# Editing a minibinder against a CheY-like domain

We start with a 90-residue helical minibinder, set against a predicted diverged CheY domain-containing protein from Methyloversatilis. Nothing here was made or tested: structures and binding effects alike are computed.

The target: MAILVVGGDHPNQFADSAREAGVDRLHHWSGRRAADHHQPLPRDLRGIVLLIDHVNHGMAARVRKLASANGLPVIYAARSRSQVRNALAQLAA

The starting binder: NAEEKKNKLFNLIFDAVEDIFEGKPPSDDEKNFKKVIKAAKNNYPELVSVLELLIEAGEDFDDDDDEENKFFLKRYKKLLKVIKKLRKKQ

Folding the sequences together gives this model.
């Protein structure tokens, strides 16, 4: 299964948490300005973790719209390893 | 259970602010903010905490030419002022 993390600057910090949760692919979008991101959502996503303490709000709104259109859950977390681990576990369950 | 309630509170806030913003000039609408306040009446400390986090995050990305981020930041600040004002009247 795949999960997308939006926000934060450092995708590698969550690799161990993803492995522990049984996530096969962890995608990361930096949470920068929405006007600079034209990517479609990765396919086969189980859900999205949105890092609310480090994200451009235009980007957050766009991600939420895309998730709703694709029936994907969004879990909000801070950039801490423990909060992201818990969010990943919640989505993987 | 507290995590689920916090997640629902984030969604209520996001929904209220995003309903105003549609890529067109937004309209000011205290009515939408009052819906958030009513739904979160028993969660006032968490509502304040959520709004403070959103304001702090938006200020980290407050570039002069990023009108979308500025719009949301201004709305979160206004919502925080509204809930504090309404609480003092109760």

The binder's first helix lies across the target's Ile52, Arg64 and Tyr76. Its third and fourth helices meet around the target's His57, and the loop between them follows target residues His54 to Asn56. Each round edits the current lead, initially this design, and edits carry forward only when predicted binding improves.

## Round 1

We change phenylalanine 61 to arginine. This loop residue rests against the target's His54, Val55 and Asn56. The binder is predicted to bind about as before. Arginine keeps those neighbours and adds a salt bridge to the target's Asp9, but approaches its positive Arg32, so gains and costs may cancel.

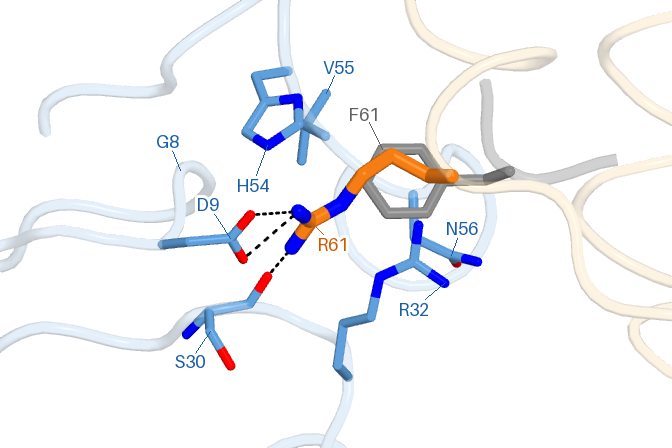
Phenylalanine 61 to arginine near target Asp9, Arg32 and His54, with the old side chain gray, the new one orange and target residues blue. Dashes in these pictures mark polar contacts in a single prediction; some don't hold up in repeat predictions, and the text doesn't count them.

## Round 2

Next is phenylalanine 14 to glutamate, replacing a first-helix ring that touches the target's Arg64 and Tyr76. Under this edit, modelled binding is worse. Glutamate reaches Arg64 without forming a salt bridge, and both it and the binder's Asn11 lose Tyr76. An aromatic ring probably suits this surface better than a charge.

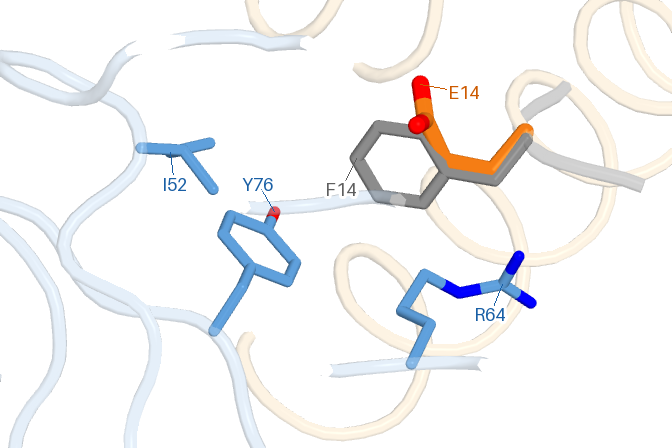
Phenylalanine 14 to glutamate, with target Ile52, Arg64 and Tyr76.

## Round 3

Now we pair asparagine 11 to phenylalanine with phenylalanine 72 to asparagine. Asn11 hydrogen-bonds to the target's Arg64 and Tyr76, while Phe72 covers its His57 and Ala61. The variant's predicted affinity falls sharply. No reliable bound arrangement emerges, and either edit could be responsible.

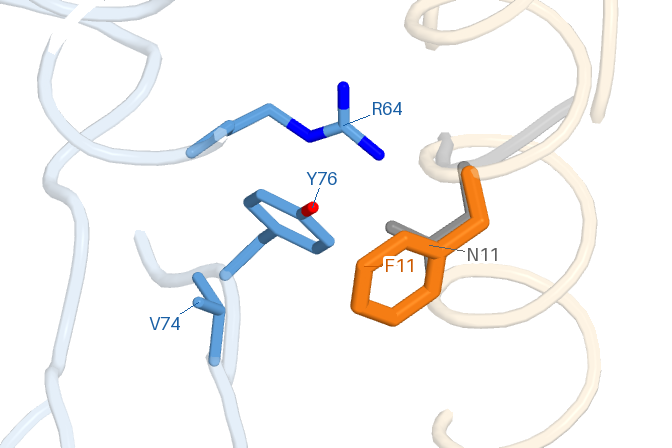
Asparagine 11 to phenylalanine, laid onto the earlier pose, with target Arg64, Val74 and Tyr76.

## Round 4

Here we take leucine 54 to phenylalanine and phenylalanine 72 to arginine. Both original residues touch the target's His57. Computed binding deteriorates. Phe54 adds contact with the target's Ile52, but Arg72 misses its Ala61, and the binder's Glu18 loses a salt bridge to Arg64. We cannot separate the edits' effects.

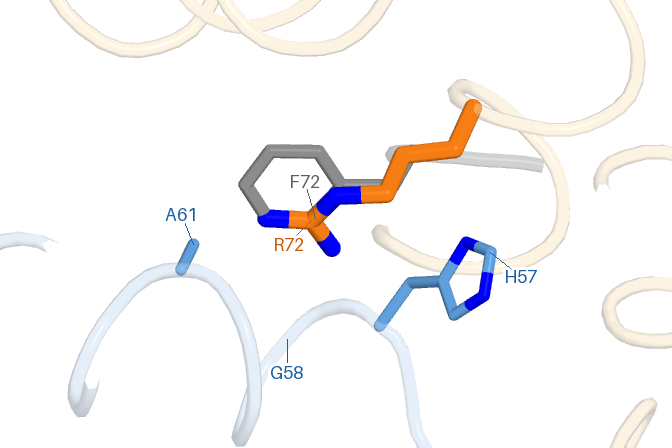
Phenylalanine 72 to arginine, with target His57, Gly58 and Ala61.

## Round 5

Consider leucine 54 to glutamate alone. This third-helix leucine leans on the target's His57 and hydrogen-bonds to it through the backbone. The binder is now expected to bind far less readily. The complex cannot be placed with confidence; plausibly, burying a charge where a greasy side chain sat is costly.

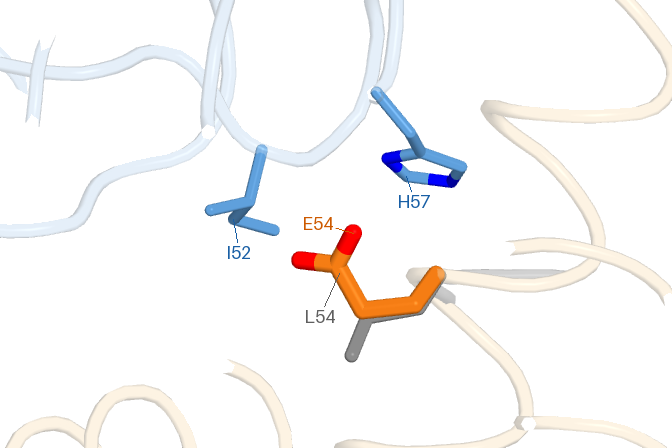
Leucine 54 to glutamate, laid onto the earlier pose, with target Ile52 and His57.

## Round 6

We combine leucine 53 to aspartate with alanine 57 to glutamate. These third-helix residues touch the target's Ile52 and Asp53, respectively. With this pair, predicted binding is much worse. The new aspartate has no lasting contact, and the glutamate sits against the target's acidic Asp53. Lost hydrophobic contact and charge repulsion could both contribute.

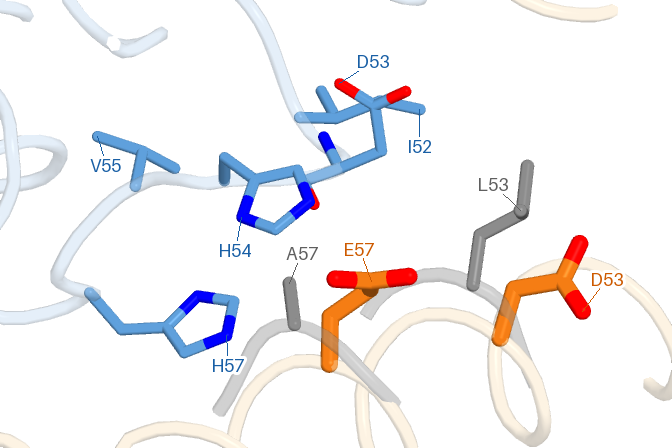
Leucine 53 to aspartate and alanine 57 to glutamate, with target Ile52, Asp53 and His57.

## Round 7

In the loop, we try aspartate 66 to threonine. The aspartate touches the target's Arg33 and hydrogen-bonds to its Asn56. Modelled affinity is roughly maintained. Threonine gives up both contacts, but the binder's Asp63 picks up a hydrogen bond to Asn56, perhaps compensating.

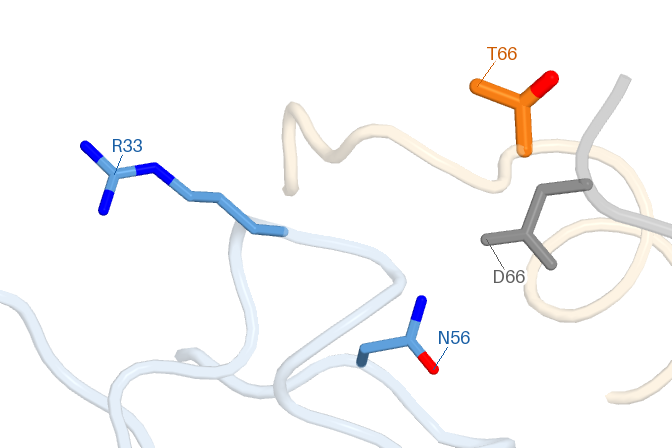
Aspartate 66 to threonine, with target Arg33 and Asn56.

## Round 8

Next come phenylalanine 10 to leucine and aspartate 63 to tryptophan. Phe10 spans the target's Ile52 and Tyr76, while Asp63, in the loop, has no regular partner. Predicted binding deteriorates severely. There is no dependable structure to inspect, so the smaller leucine and the bulky tryptophan both remain suspects.

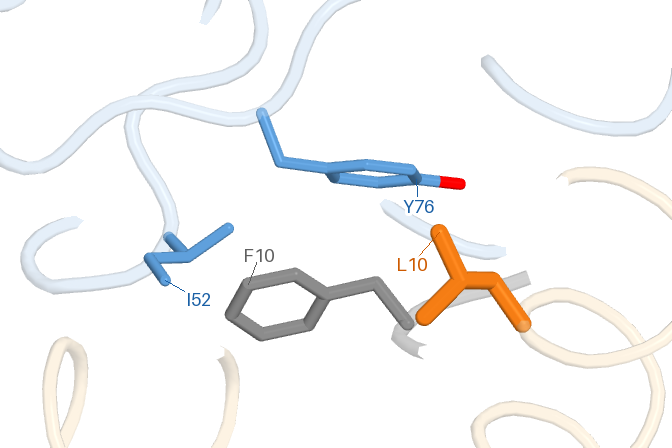
Phenylalanine 10 to leucine, with target Ile52 and Tyr76.

## Round 9

Lysine 70 to serine changes a fourth-helix residue with no lasting target contact. The binder is predicted to bind less readily. Serine makes none either, yet the salt bridge from binder Asp65 to target Arg33 disappears. Local contacts don't explain this; serine's weaker preference for helices might.

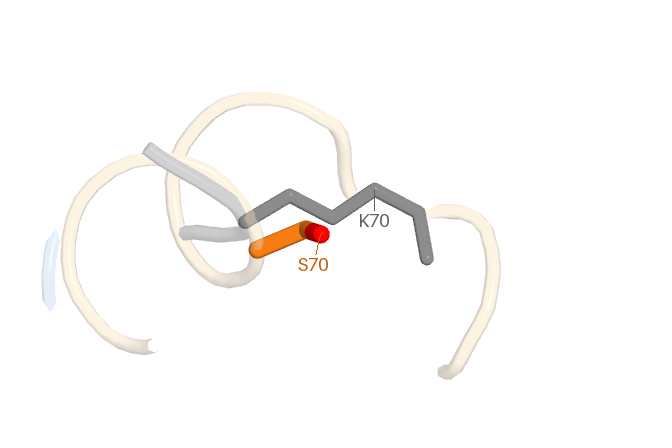
Leaving the target out of view, this close-up shows lysine 70 to serine.

## Round 10

We try leucine 53 to valine, at the position touching the target's Ile52. Under this edit, computed binding is better. Valine keeps Ile52 and also meets the target's Asp53, suggesting that a shorter, still hydrophobic side chain fits more snugly. This becomes the current lead.

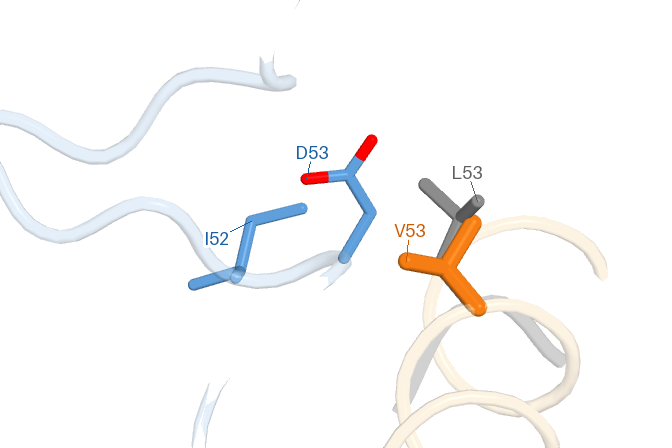
Leucine 53 to valine, with target Ile52 and Asp53.

## Round 11

We pair phenylalanine 14 to tyrosine with tyrosine 76 to phenylalanine. Phe14 touches the target's Arg64 and Tyr76; the binder's own Tyr76 touches the target's His57. Predicted affinity increases. Tyr14 keeps the old contacts, adds the target's Ile52 and Ala60, and hydrogen-bonds to His57, against which Phe76 still rests. The added hydroxyl is an appealing explanation, but neither edit is tested alone. Both carry forward into the current lead.

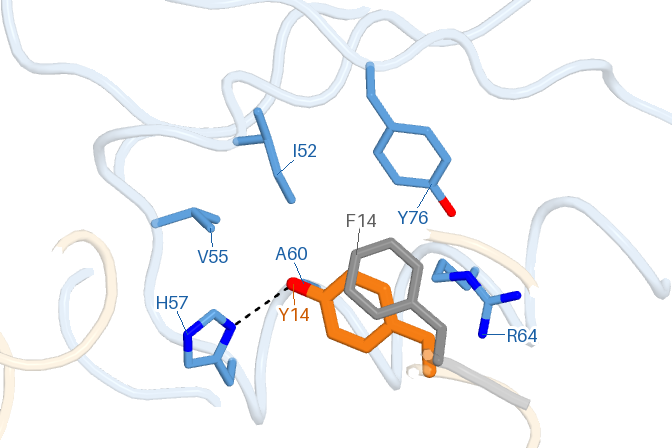
Phenylalanine 14 to tyrosine, with target Ile52, His57, Ala60, Arg64 and Tyr76.

## Round 12

Now we take glutamate 22 to aspartate and phenylalanine 72 to glutamine. In the current lead, Glu22 forms a salt bridge with the target's Lys65, and Phe72 covers its His57 and Ala61. Modelled binding deteriorates greatly. Aspartate, perhaps too short, loses Lys65, and glutamine retains only His57. Either loss may matter.

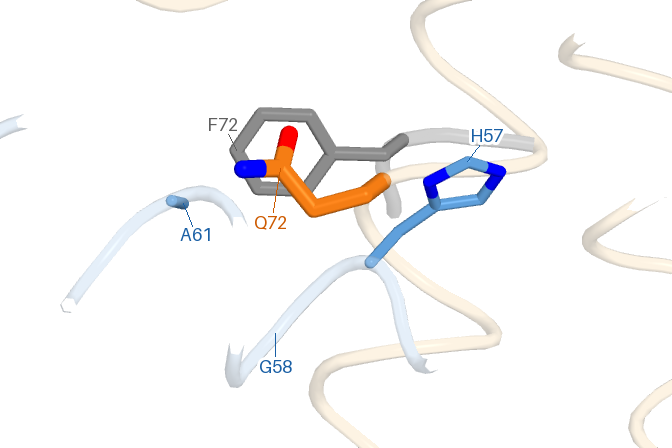
Phenylalanine 72 to glutamine, with target His57, Gly58 and Ala61.

## Round 13

Aspartate 66 to glutamate lengthens the loop side chain that hydrogen-bonds to the target's Asn56. The binder is expected to bind much less readily. No trustworthy complex emerges. Since threonine was tolerated in the starting design, the extra length may be the trouble, though contacts cannot confirm it.

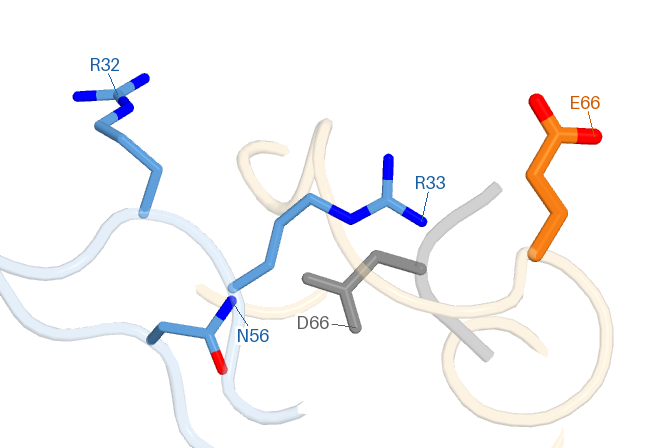
Aspartate 66 to glutamate, laid onto the earlier pose, with target Arg32, Arg33 and Asn56.

## Round 14

We combine glutamate 22 to isoleucine with leucine 54 to glutamate. Glu22 pairs with the target's Lys65, and Leu54 now touches both its Ile52 and His57. With these edits, predicted binding is far worse. Isoleucine only grazes Lys65. Glu54 hydrogen-bonds to His57 but leaves Ile52, and the binder's Tyr14 loses its own bond to His57. Round 5 suggests the glutamate could be enough to explain this.

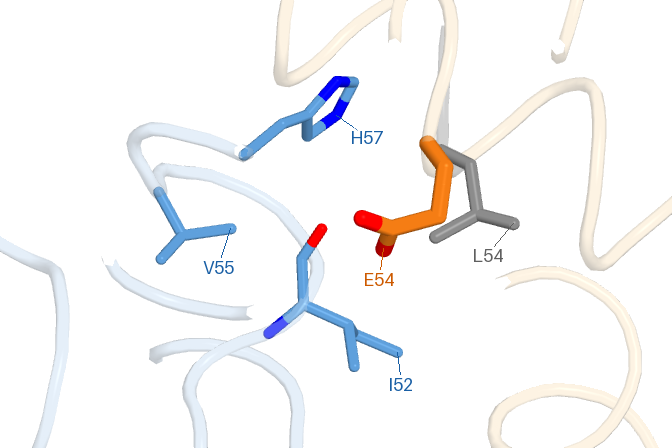
Leucine 54 to glutamate, with target Ile52, Val55 and His57.

## Round 15

Next are aspartate 15 to glutamine and glutamate 22 to arginine. These first-helix acids form salt bridges with the target's Arg64 and Lys65, respectively. Computed affinity decreases. Glutamine keeps a hydrogen bond to Arg64, while arginine finds no stable partner. Together they probably weaken the charge match with this basic target helix.

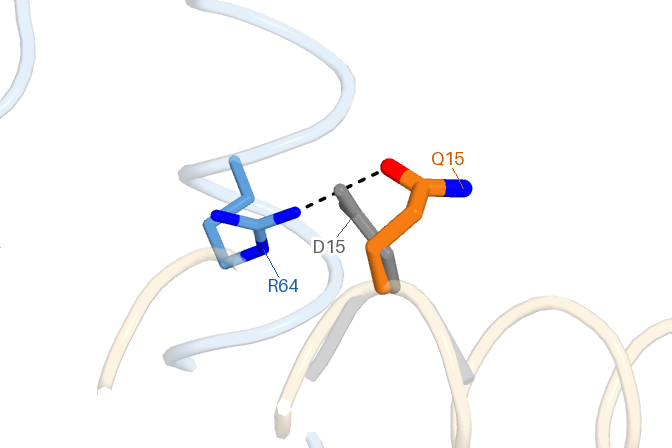
Aspartate 15 to glutamine, with target Arg64.

## Round 16

We pair glutamate 3 to arginine with phenylalanine 72 to methionine. Glu3 has no consistent target contact; Phe72 lies over the target's His57 and Ala61. Predicted binding deteriorates sharply. Arg3 reaches the target's Asn86, while methionine keeps His57 but misses Ala61. The missing ring may matter, though this pair cannot establish that.

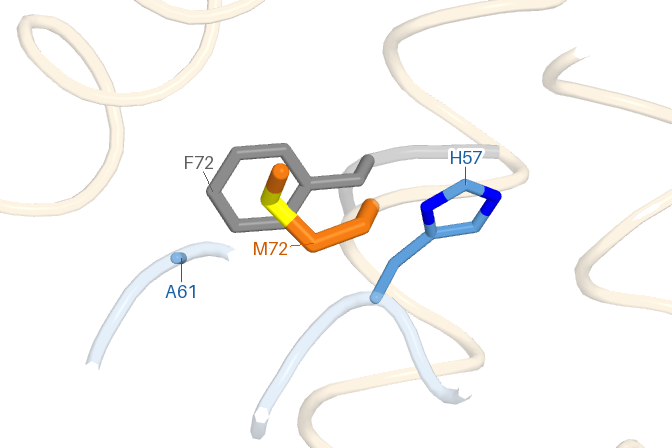
Phenylalanine 72 to methionine, with target His57 and Ala61.

## Round 17

Take phenylalanine 72 to leucine by itself, again replacing the ring over the target's His57 and Ala61. The binder is predicted to bind far less readily. Leucine retains only His57, and the binder's Tyr14 and Glu22 lose their bonds to His57 and Lys65. Hydrophobicity alone seems insufficient; the broad ring probably helps seat the surrounding interface.

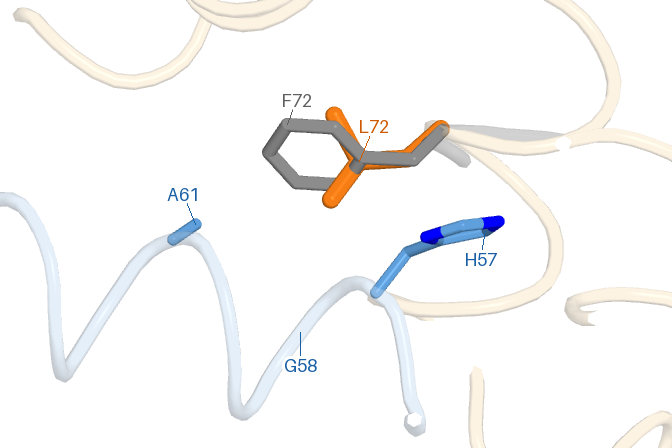
Phenylalanine 72 to leucine, with target His57, Gly58 and Ala61.

## Round 18

We combine glutamate 18 to proline with aspartate 66 to glutamate. Glu18 touches the target's Ala61 and pairs with its Arg64; Asp66 hydrogen-bonds to its Asn56. Under these edits, modelled binding is much worse. Neither replacement holds a target contact. Proline may distort the first helix, but Glu66 alone already fared poorly.

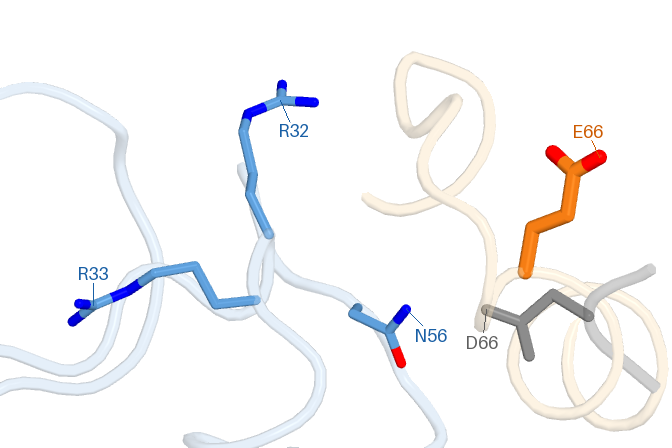
Aspartate 66 to glutamate, with target Arg32, Arg33 and Asn56.

## What this target wants

Our best design comes from round 11 and carries leucine 53 to valine, phenylalanine 14 to tyrosine and tyrosine 76 to phenylalanine. Its interface is modelled confidently, and its predicted binding is far better than the start's.

Its sequence: NAEEKKNKLFNLIYDAVEDIFEGKPPSDDEKNFKKVIKAAKNNYPELVSVLEVLIEAGEDFDDDDDEENKFFLKRFKKLLKVIKKLRKKQ

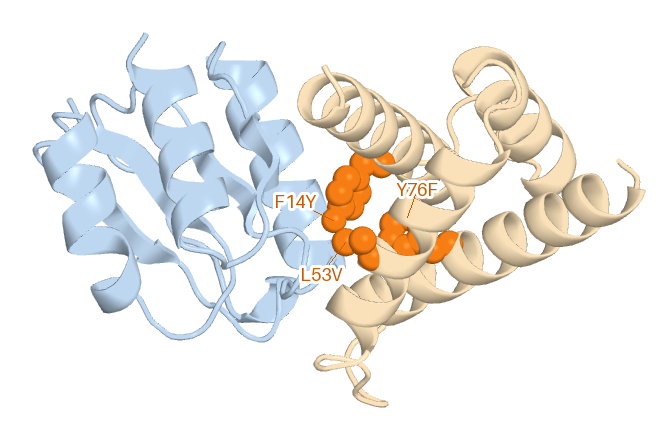
The final complex, with the target pale blue, the binder pale orange and side chains that differ from the start as orange spheres.

The predictions favor a hydrophobic, aromatic centre around the target's Ile52, His57 and Tyr76. On the binder, that means compact valine at 53, leucine at 54, a ring at 14, and phenylalanine at 72, reaching across to the target's Ala61. Tyr14 and Phe76 are supported as a pair.

Alongside that centre, the predictions favor binder acids at 15, 18 and 22 facing the target's Arg64 and Lys65, and keeping Phe10 and Asn11 against its Tyr76, although all of these were changed only in combination. The binder's loop tolerates arginine at 61 or threonine at 66, with no predicted gain.

Finally, they favor avoiding acids at binder positions 14 and 54, and probably 53, along with glutamate at 66 and any loss of the ring at 72. Even Lys70, which stays clear of the target, appears worth keeping.